The target was the HitA protein: MTDCIFCKIVSKDIPASIVYEDDDMVCFKDINPSAPVHLLLIPKTHFDSLAHAKPEHEALLGKMMMKVPQIAADNGLANGFKTQINTGKGGGQEVFHLHIHILGRPA

The starting antibody Fv, with its heavy chain (HC) and light chain (LC) each numbered sequentially, was: VH: QITLKESGPTLVKPTQTLTLTCTFSGFSLNKWHVSLSWIRQPPGKALEWLASILALDVKFYNPSLKSRLTVTKDTSKNQVVLTMTNMDPVDTATYYCARIGTGEDIYWGQGTLVTVSS VL: DIQMTQSPSSLSTSVGDRVTITCRASQDISDRLAWYQQKPGKAPKLLIYDATSLKSGVASRFSGSGSGTDFTFTISSLQPEDVATYFCQQKSVIRLTFGQGTKLEIK

Co-folded model of the target and the binder:
Amino acid sequence: MTDCIFCKIVSKDIPASIVYEDDDMVCFKDINPSAPVHLLLIPKTHFDSLAHAKPEHEALLGKMMMKVPQIAADNGLANGFKTQINTGKGGGQEVFHLHIHILGRPA
Amino acid sequence: QITLKESGPTLVKPTQTLTLTCTFSGFSLNKWHVSLSWIRQPPGKALEWLASILALDVKFYNPSLKSRLTVTKDTSKNQVVLTMTNMDPVDTATYYCARIGTGEDIYWGQGTLVTVSS
Amino acid sequence: DIQMTQSPSSLSTSVGDRVTITCRASQDISDRLAWYQQKPGKAPKLLIYDATSLKSGVASRFSGSGSGTDFTFTISSLQPEDVATYFCQQKSVIRLTFGQGTKLEIK
């Protein structure tokens, strides 16, 4: 997507502090963190929000959720973390590419 | 409160380089969804986007003008500078800087008219 | 690139009349469209954001509708102070594209 900033992070046209990447997803540090560790996990496939998810996204979303604990542990959050998805403007979503917030304070 | 103001020369000769400064206050460029953008408007014509600068010094340029444009940021002065090379009379326009965000989070400077003539 | 095609290019009508201006995007932009009013020598003034939402402090006679590719701007009852140029803008942090504008005059 030429108009999506997170798609440009996936394509490497925009630099980001990537902490995890595989064929399906990429995770990078938020540039304006609201916690000592604040990560954004995004699918490489673009869809705007959780409310725009289709049946073909079911396996992808499952993979992403299952990866969250490993990413959190690898970034200092083995003792706990918050997982948050903001959905739509009413839910506080500001970038319309699905992303999972992973937040916490290292032990 | 958010403010933006353009400053620079009002008259430029053909082939010269234009340098415009946007001085802003009330925000910083530290969010993925916010840009400071340069936009121009020739007299009586449509607005044309020139360039944008975002967080982490990420920049986008209008492809038809990319070879002529440079945007830089001086965070110590809250300024963004546009440089446009090889000016031509067709580049005569009012030049605006604007903060573009989500929703109604859109703020324009007052604009500055730049005339390019011999 | 997303092209914005606006019509009509000019319109002359009477005080109290309903005014309708349209914009068409070359591809689906969801609700990411703004409408502006611009008077001579002034910066654009935001009237409508997110295709349908009225900016705070803007008169209720102004409205917007549409999503996807087809958008409409309406003045329900034209007032003398509404003489201006009106244009749409596709909202993006990456690229900004504008309609060519509609010059509105009173007969």

All structures and outcomes here are computed, reflecting predicted interface quality without any experimental support.

## Design 1: HC H33Y/T102A, LC R32Y

In the starting antibody, the first reference, HC His33 hydrogen-bonded to target Glu94, HC Thr102 grazed it, and LC Arg32 formed a salt bridge with target Asp48. Replacing all three was predicted to be strongly deleterious. No reliable binding pose emerged, possibly because tyrosine could not replace the arginine's charge.

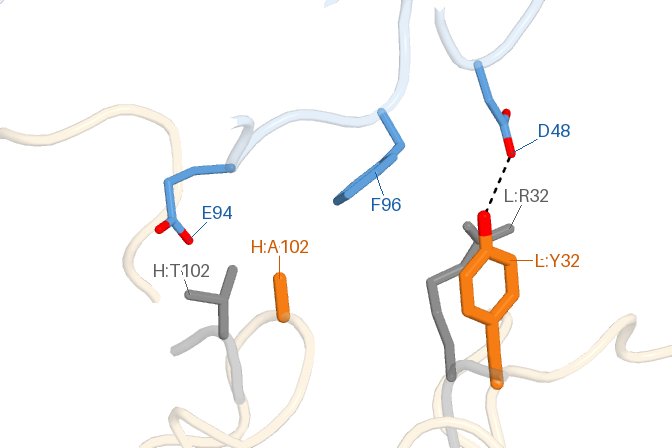
LC R32Y and HC T102A, with old side chains gray, new ones orange, and target Asp48, Glu94 and Phe96 blue. In every panel, a dashed line is a polar contact in that particular model; some don't hold up in repeat predictions, and the text doesn't count them.

## Design 2: HC V58A

HC Val58 rested against target Ile14. Trimming it to alanine was predicted to be strongly beneficial, and this design became the reference. Alanine touched both target Ile5 and Ile14, while HC Trp32 gained a hydrogen bond to target Asp30. The smaller side chain may have let the loop settle closer to this hydrophobic patch.

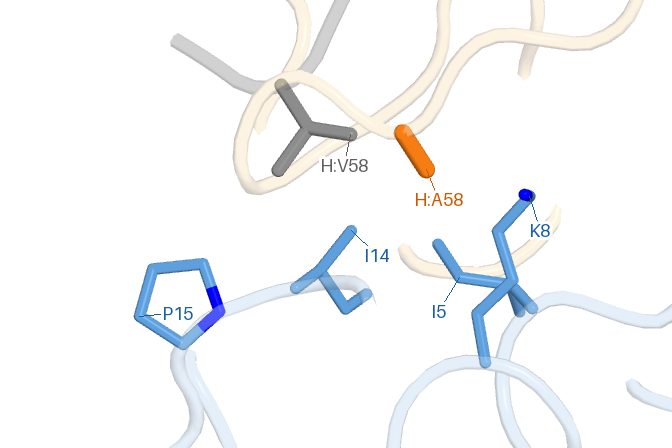
HC V58A beside target Ile5, Lys8, Ile14 and Pro15.

## Design 3: HC L56D

HC Leu56 lay against target Ile14, Ala16 and Ile31. Aspartate here was predicted to be strongly deleterious and was dropped. The complex could not be modelled confidently, probably because a carboxylate gives up water at great cost among nonpolar side chains.

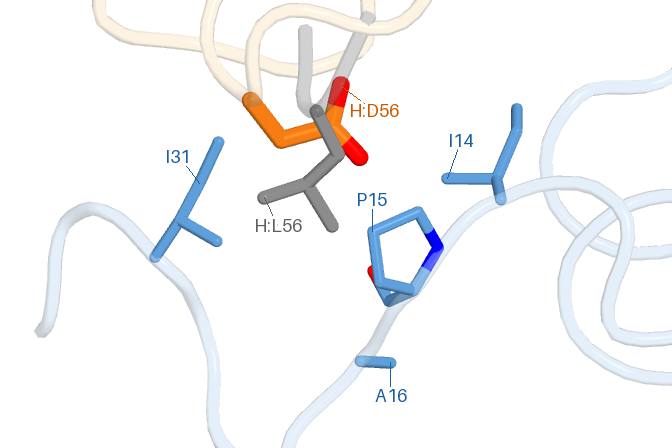
HC L56D with target Ile14, Pro15, Ala16 and Ile31.

## Design 4: HC K31T

HC Lys31 only brushed target Ile31 and Asn32. The switch to threonine was predicted to be deleterious, so lysine stayed. Threonine made the same glancing contacts, which left the result unexplained.

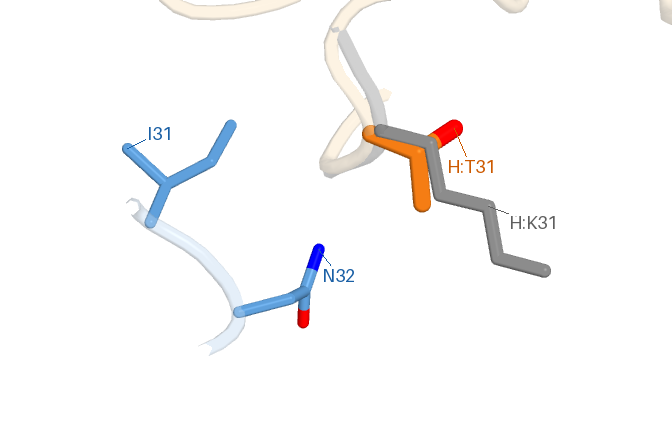
HC K31T near target Ile31 and Asn32.

## Design 5: HC K31T/A55P/A58V

This design repeated HC K31T and replaced two alanines: HC Ala55, which skimmed target Ile5, Ile14 and Ile31, and HC Ala58, which touched the first two. The combination was predicted to be strongly deleterious. Threonine reached target Asn32 and proline met target Ile31, while valine contacted target Ile14 and Pro15 but not Ile5. Undoing the earlier gain at HC position 58 plausibly contributed.

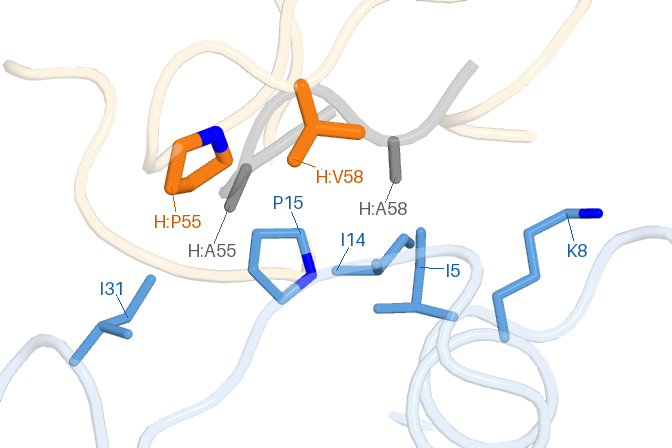
HC A55P/A58V among target Ile5, Ile14, Pro15 and Ile31.

## Design 6: HC A58M/K59D, LC R32L

In the reference, still design 2, HC Ala58 touched target Ile5 and Ile14, the HC Lys59 backbone hydrogen-bonded to target Lys8, and LC Arg32 engaged target Asp48 and Phe96. The edits were predicted to be strongly deleterious and gave no dependable pose. Crowding by methionine and removal of the salt bridge were both possible causes.

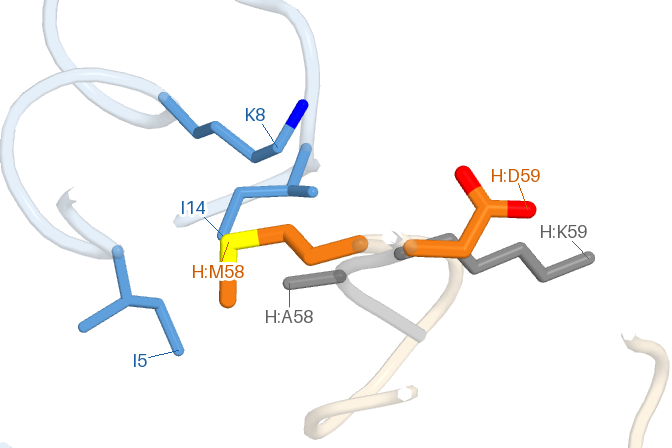
HC A58M/K59D overlaid on the reference pose, with target Ile5, Lys8 and Ile14.

## Design 7: HC L54I/D57F, LC R32M

HC Leu54 contacted target Ile5, HC Asp57 grazed target Ile14, and LC Arg32 paired with target Asp48. Changing them together was predicted to be strongly deleterious. The pose was uncertain, so contacts offered no explanation, although methionine lacks the charge that the pairing needs.

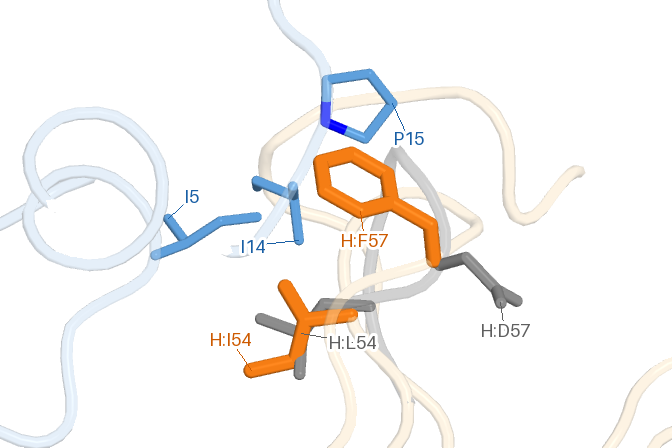
HC L54I/D57F overlaid on the reference pose, with target Ile5, Ile14 and Pro15.

## Design 8: HC A55Y, LC D31S/R32L

HC Ala55 bordered the target's isoleucine patch, while LC Asp31 and LC Arg32 formed salt bridges with target Lys89 and Asp48, respectively. This set was predicted to be strongly deleterious, with no convincing pose. Removing both charges may have cost too much, or tyrosine may not have fitted.

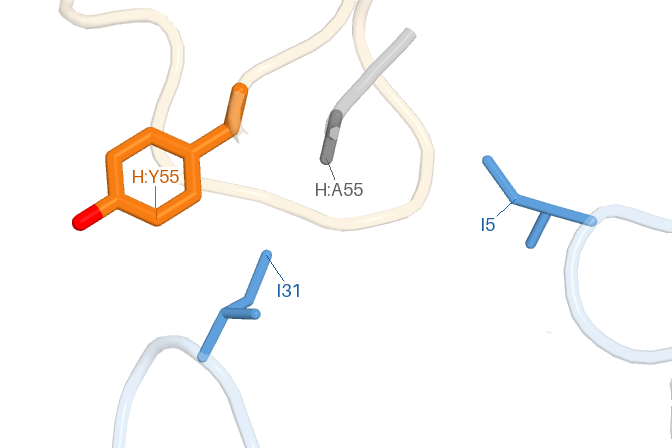
HC A55Y near target Ile5 and Ile31.

## Design 9: HC L56V/G103S, LC V93L

HC Leu56 covered target Ile14, Ala16 and Ile31, whereas HC Gly103 and LC Val93 had no consistent partner. The three edits were predicted to be beneficial, and this design replaced design 2 as the reference.

Valine sat against target Pro15 and Ile31, serine reached target Lys89, and the longer leucine met target Ile5. Recruiting two idle positions while keeping HC position 56 nonpolar probably helped, though no edit was tested alone.

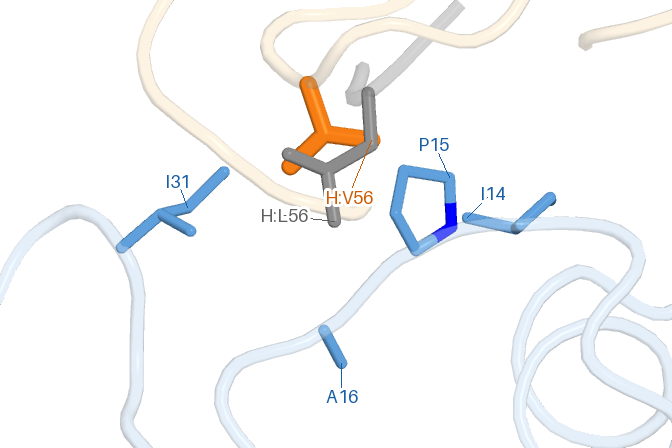
HC L56V with target Ile14, Pro15, Ala16 and Ile31.

## Design 10: HC W32V/H33D, LC I94Y

HC Trp32 nestled among target Phe6, Ile9, Ala16, Phe28 and Ile31. HC His33 hydrogen-bonded to target Glu94, and LC Ile94 touched target Asp3 and Lys8. Their replacement was predicted to be strongly deleterious, and the antibody could not be placed reliably. Valine was probably too small for the tryptophan's pocket, and aspartate may have repelled target Glu94.

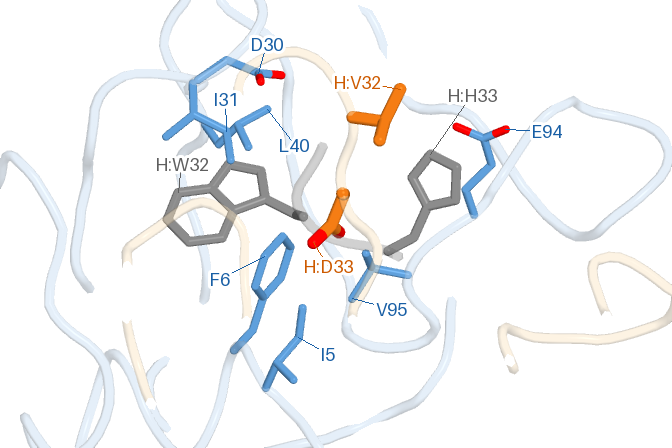
HC W32V/H33D overlaid on the reference pose, with target Phe6, Ile31, Leu40 and Glu94.

## Design 11: HC I100V/E104P, LC K91E

HC Glu104 formed a salt bridge with target Lys89, while HC Ile100 and LC Lys91 made no lasting target contact. These edits were predicted to be beneficial, giving a new reference.

Proline only grazed target Lys89, but that lysine gained a salt bridge with LC Asp50 and hydrogen bonds with the side chain and backbone of HC Ser103. Proline may have stiffened the loop in a useful shape, though the other edits, still out of contact, could have acted indirectly.

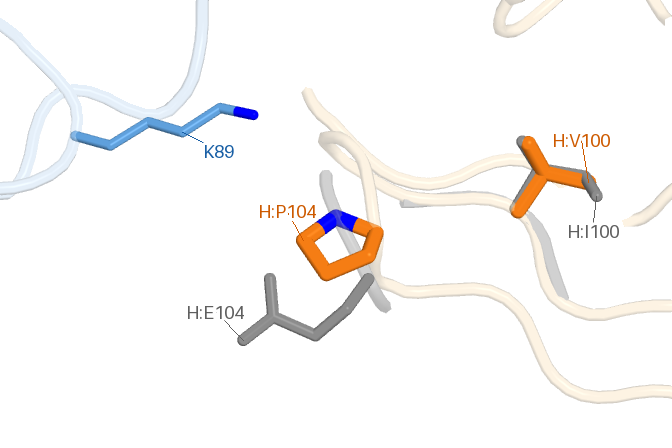
HC I100V/E104P with target Lys89.

## Design 12: HC H33Y

HC His33 leaned on target Glu94 and hydrogen-bonded to it. Tyrosine was predicted to be neutral, and the reference kept histidine. The new ring preserved the packing but lost the bond, perhaps offset by a new one from HC Thr102 to the same glutamate. This hinted that design 1 had suffered from its other edits.

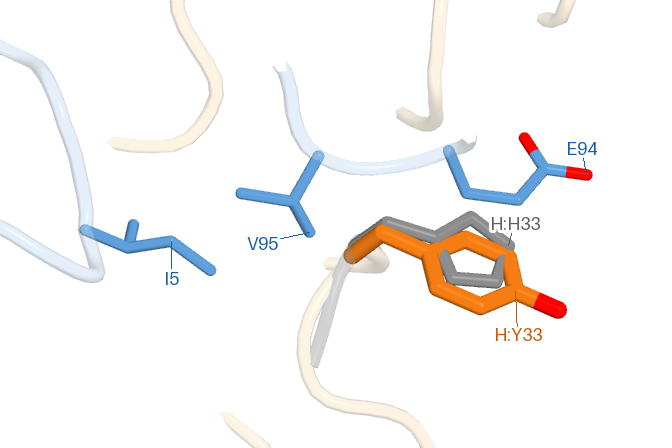
HC H33Y beside target Ile5, Glu94 and Val95.

## Design 13: HC N30L/T102R, LC Q90K

HC Asn30 touched target Asn32, HC Thr102 hydrogen-bonded to the target Glu94 backbone, and LC Gln90 bonded to target Asp3. The design was predicted to be strongly deleterious. Although lysine formed a salt bridge with target Asp3, leucine made only faint contacts and arginine sat against target Lys89, where like charges probably repelled.

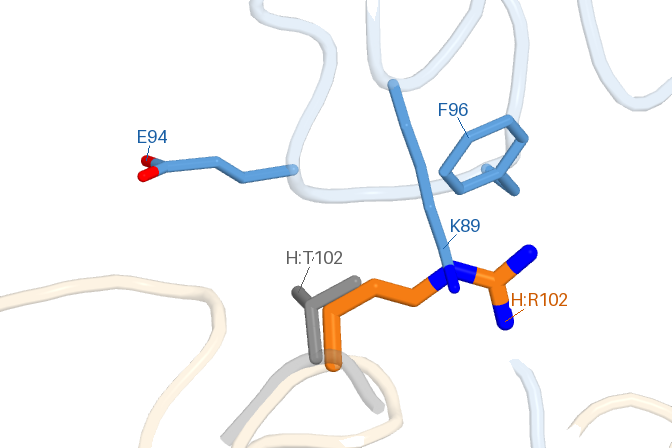
HC T102R with target Lys89, Glu94 and Phe96.

## Design 14: HC W32Y/D57M, LC L93M

HC Trp32 filled the pocket around target Phe6 and Phe28, HC Asp57 brushed target Pro15, and LC Leu93 contacted target Ile5. Editing all three was predicted to be strongly deleterious. Tyrosine stayed in the pocket and hydrogen-bonded to the target Lys29 backbone, but neither methionine made firm contact. The smaller, more polar ring or looser packing at target Ile5 could have been responsible.

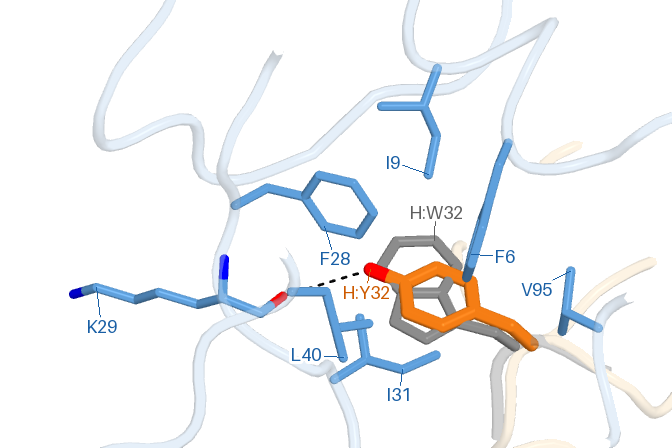
HC W32Y among target Phe6, Ile9, Phe28, Lys29 and Ile31.

## Design 15: HC H33Y/D57E/S103D

HC His33 and HC Ser103 hydrogen-bonded to target Glu94 and Lys89, respectively, and HC Asp57 skimmed target Pro15. Together the edits were predicted to be strongly deleterious. Tyrosine kept the bond to target Glu94, but neither new acidic residue found a stable partner. Since HC H33Y alone was neutral, losing the serine's bonds seemed a likelier cause.

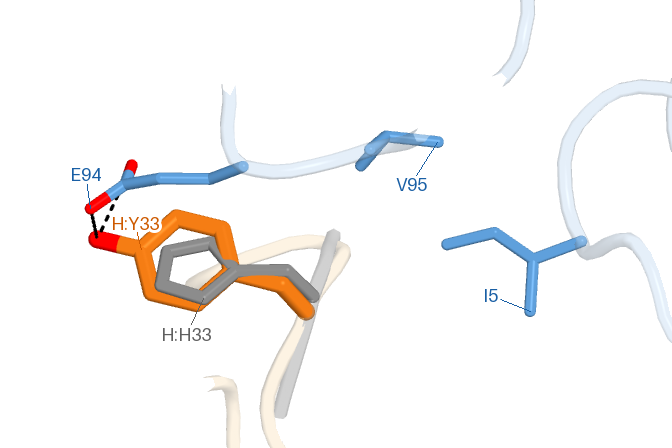
HC H33Y with target Ile5, Glu94 and Val95.

## Design 16: HC L54S/F60Q, LC S92R

HC Leu54 and HC Phe60 both lay against target Ile14, the ring also touching target Lys8, and LC Ser92 hydrogen-bonded to target Asp3. These substitutions were predicted to be strongly deleterious. All three new side chains made only marginal contact, suggesting that hydrophobic cover and a hydrogen bond had been lost with little in return.

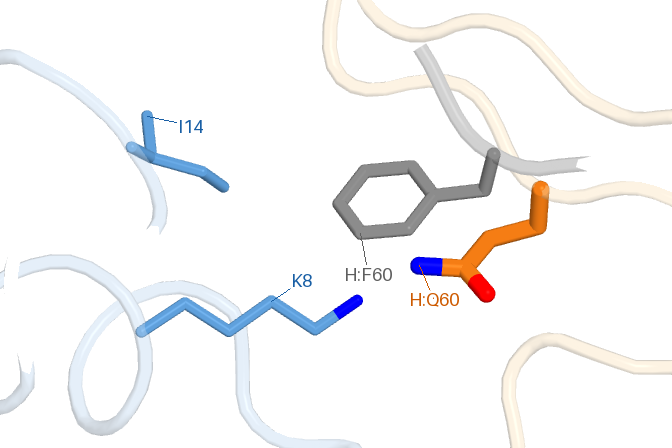
HC F60Q near target Lys8 and Ile14.

## What the predictions favored

Design 11 was the best overall, with a predicted interface far better than the starting one. It carried HC L56V/V58A/I100V/G103S/E104P and LC K91E/V93L: VH: QITLKESGPTLVKPTQTLTLTCTFSGFSLNKWHVSLSWIRQPPGKALEWLASILAVDAKFYNPSLKSRLTVTKDTSKNQVVLTMTNMDPVDTATYYCARVGTSPDIYWGQGTLVTVSS VL: DIQMTQSPSSLSTSVGDRVTITCRASQDISDRLAWYQQKPGKAPKLLIYDATSLKSGVASRFSGSGSGTDFTFTISSLQPEDVATYFCQQESLIRLTFGQGTKLEIK

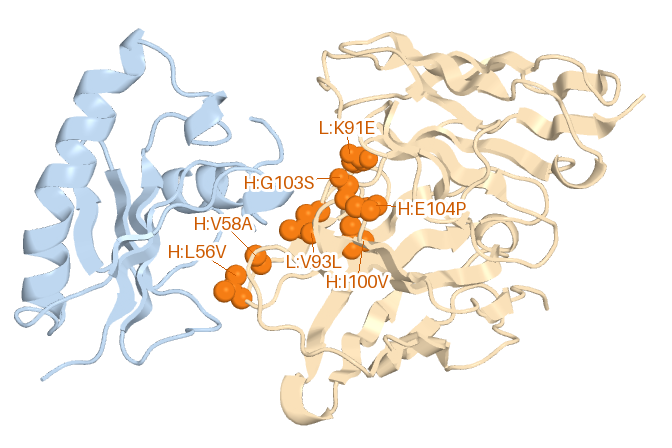
The final complex, with HitA pale blue, the antibody pale orange and changed side chains as orange spheres.

The predictions favored a hydrophobic core, with HC Trp32 in the pocket around target Phe6 and Phe28. Nonpolar side chains at HC positions 54, 56, 58 and 60 and LC position 93 covered target Ile5, Ile14, Pro15 and Ile31. Single edits gave the clearest preferences: alanine over valine at HC position 58, leucine over aspartate at HC position 56, and lysine over threonine at HC position 31.

Around that core, the predictions favored matched polar partners: LC Arg32 for target Asp48, HC Ser103 and LC Asp50 for target Lys89, HC His33 (or tyrosine) and HC Thr102 for target Glu94, and LC Gln90 and LC Ser92 for target Asp3. With less certainty, the combined edits argued against shrinking HC Trp32, removing the charge of LC Arg32, making the hydrophobic cover polar, or placing a positive charge beside target Lys89.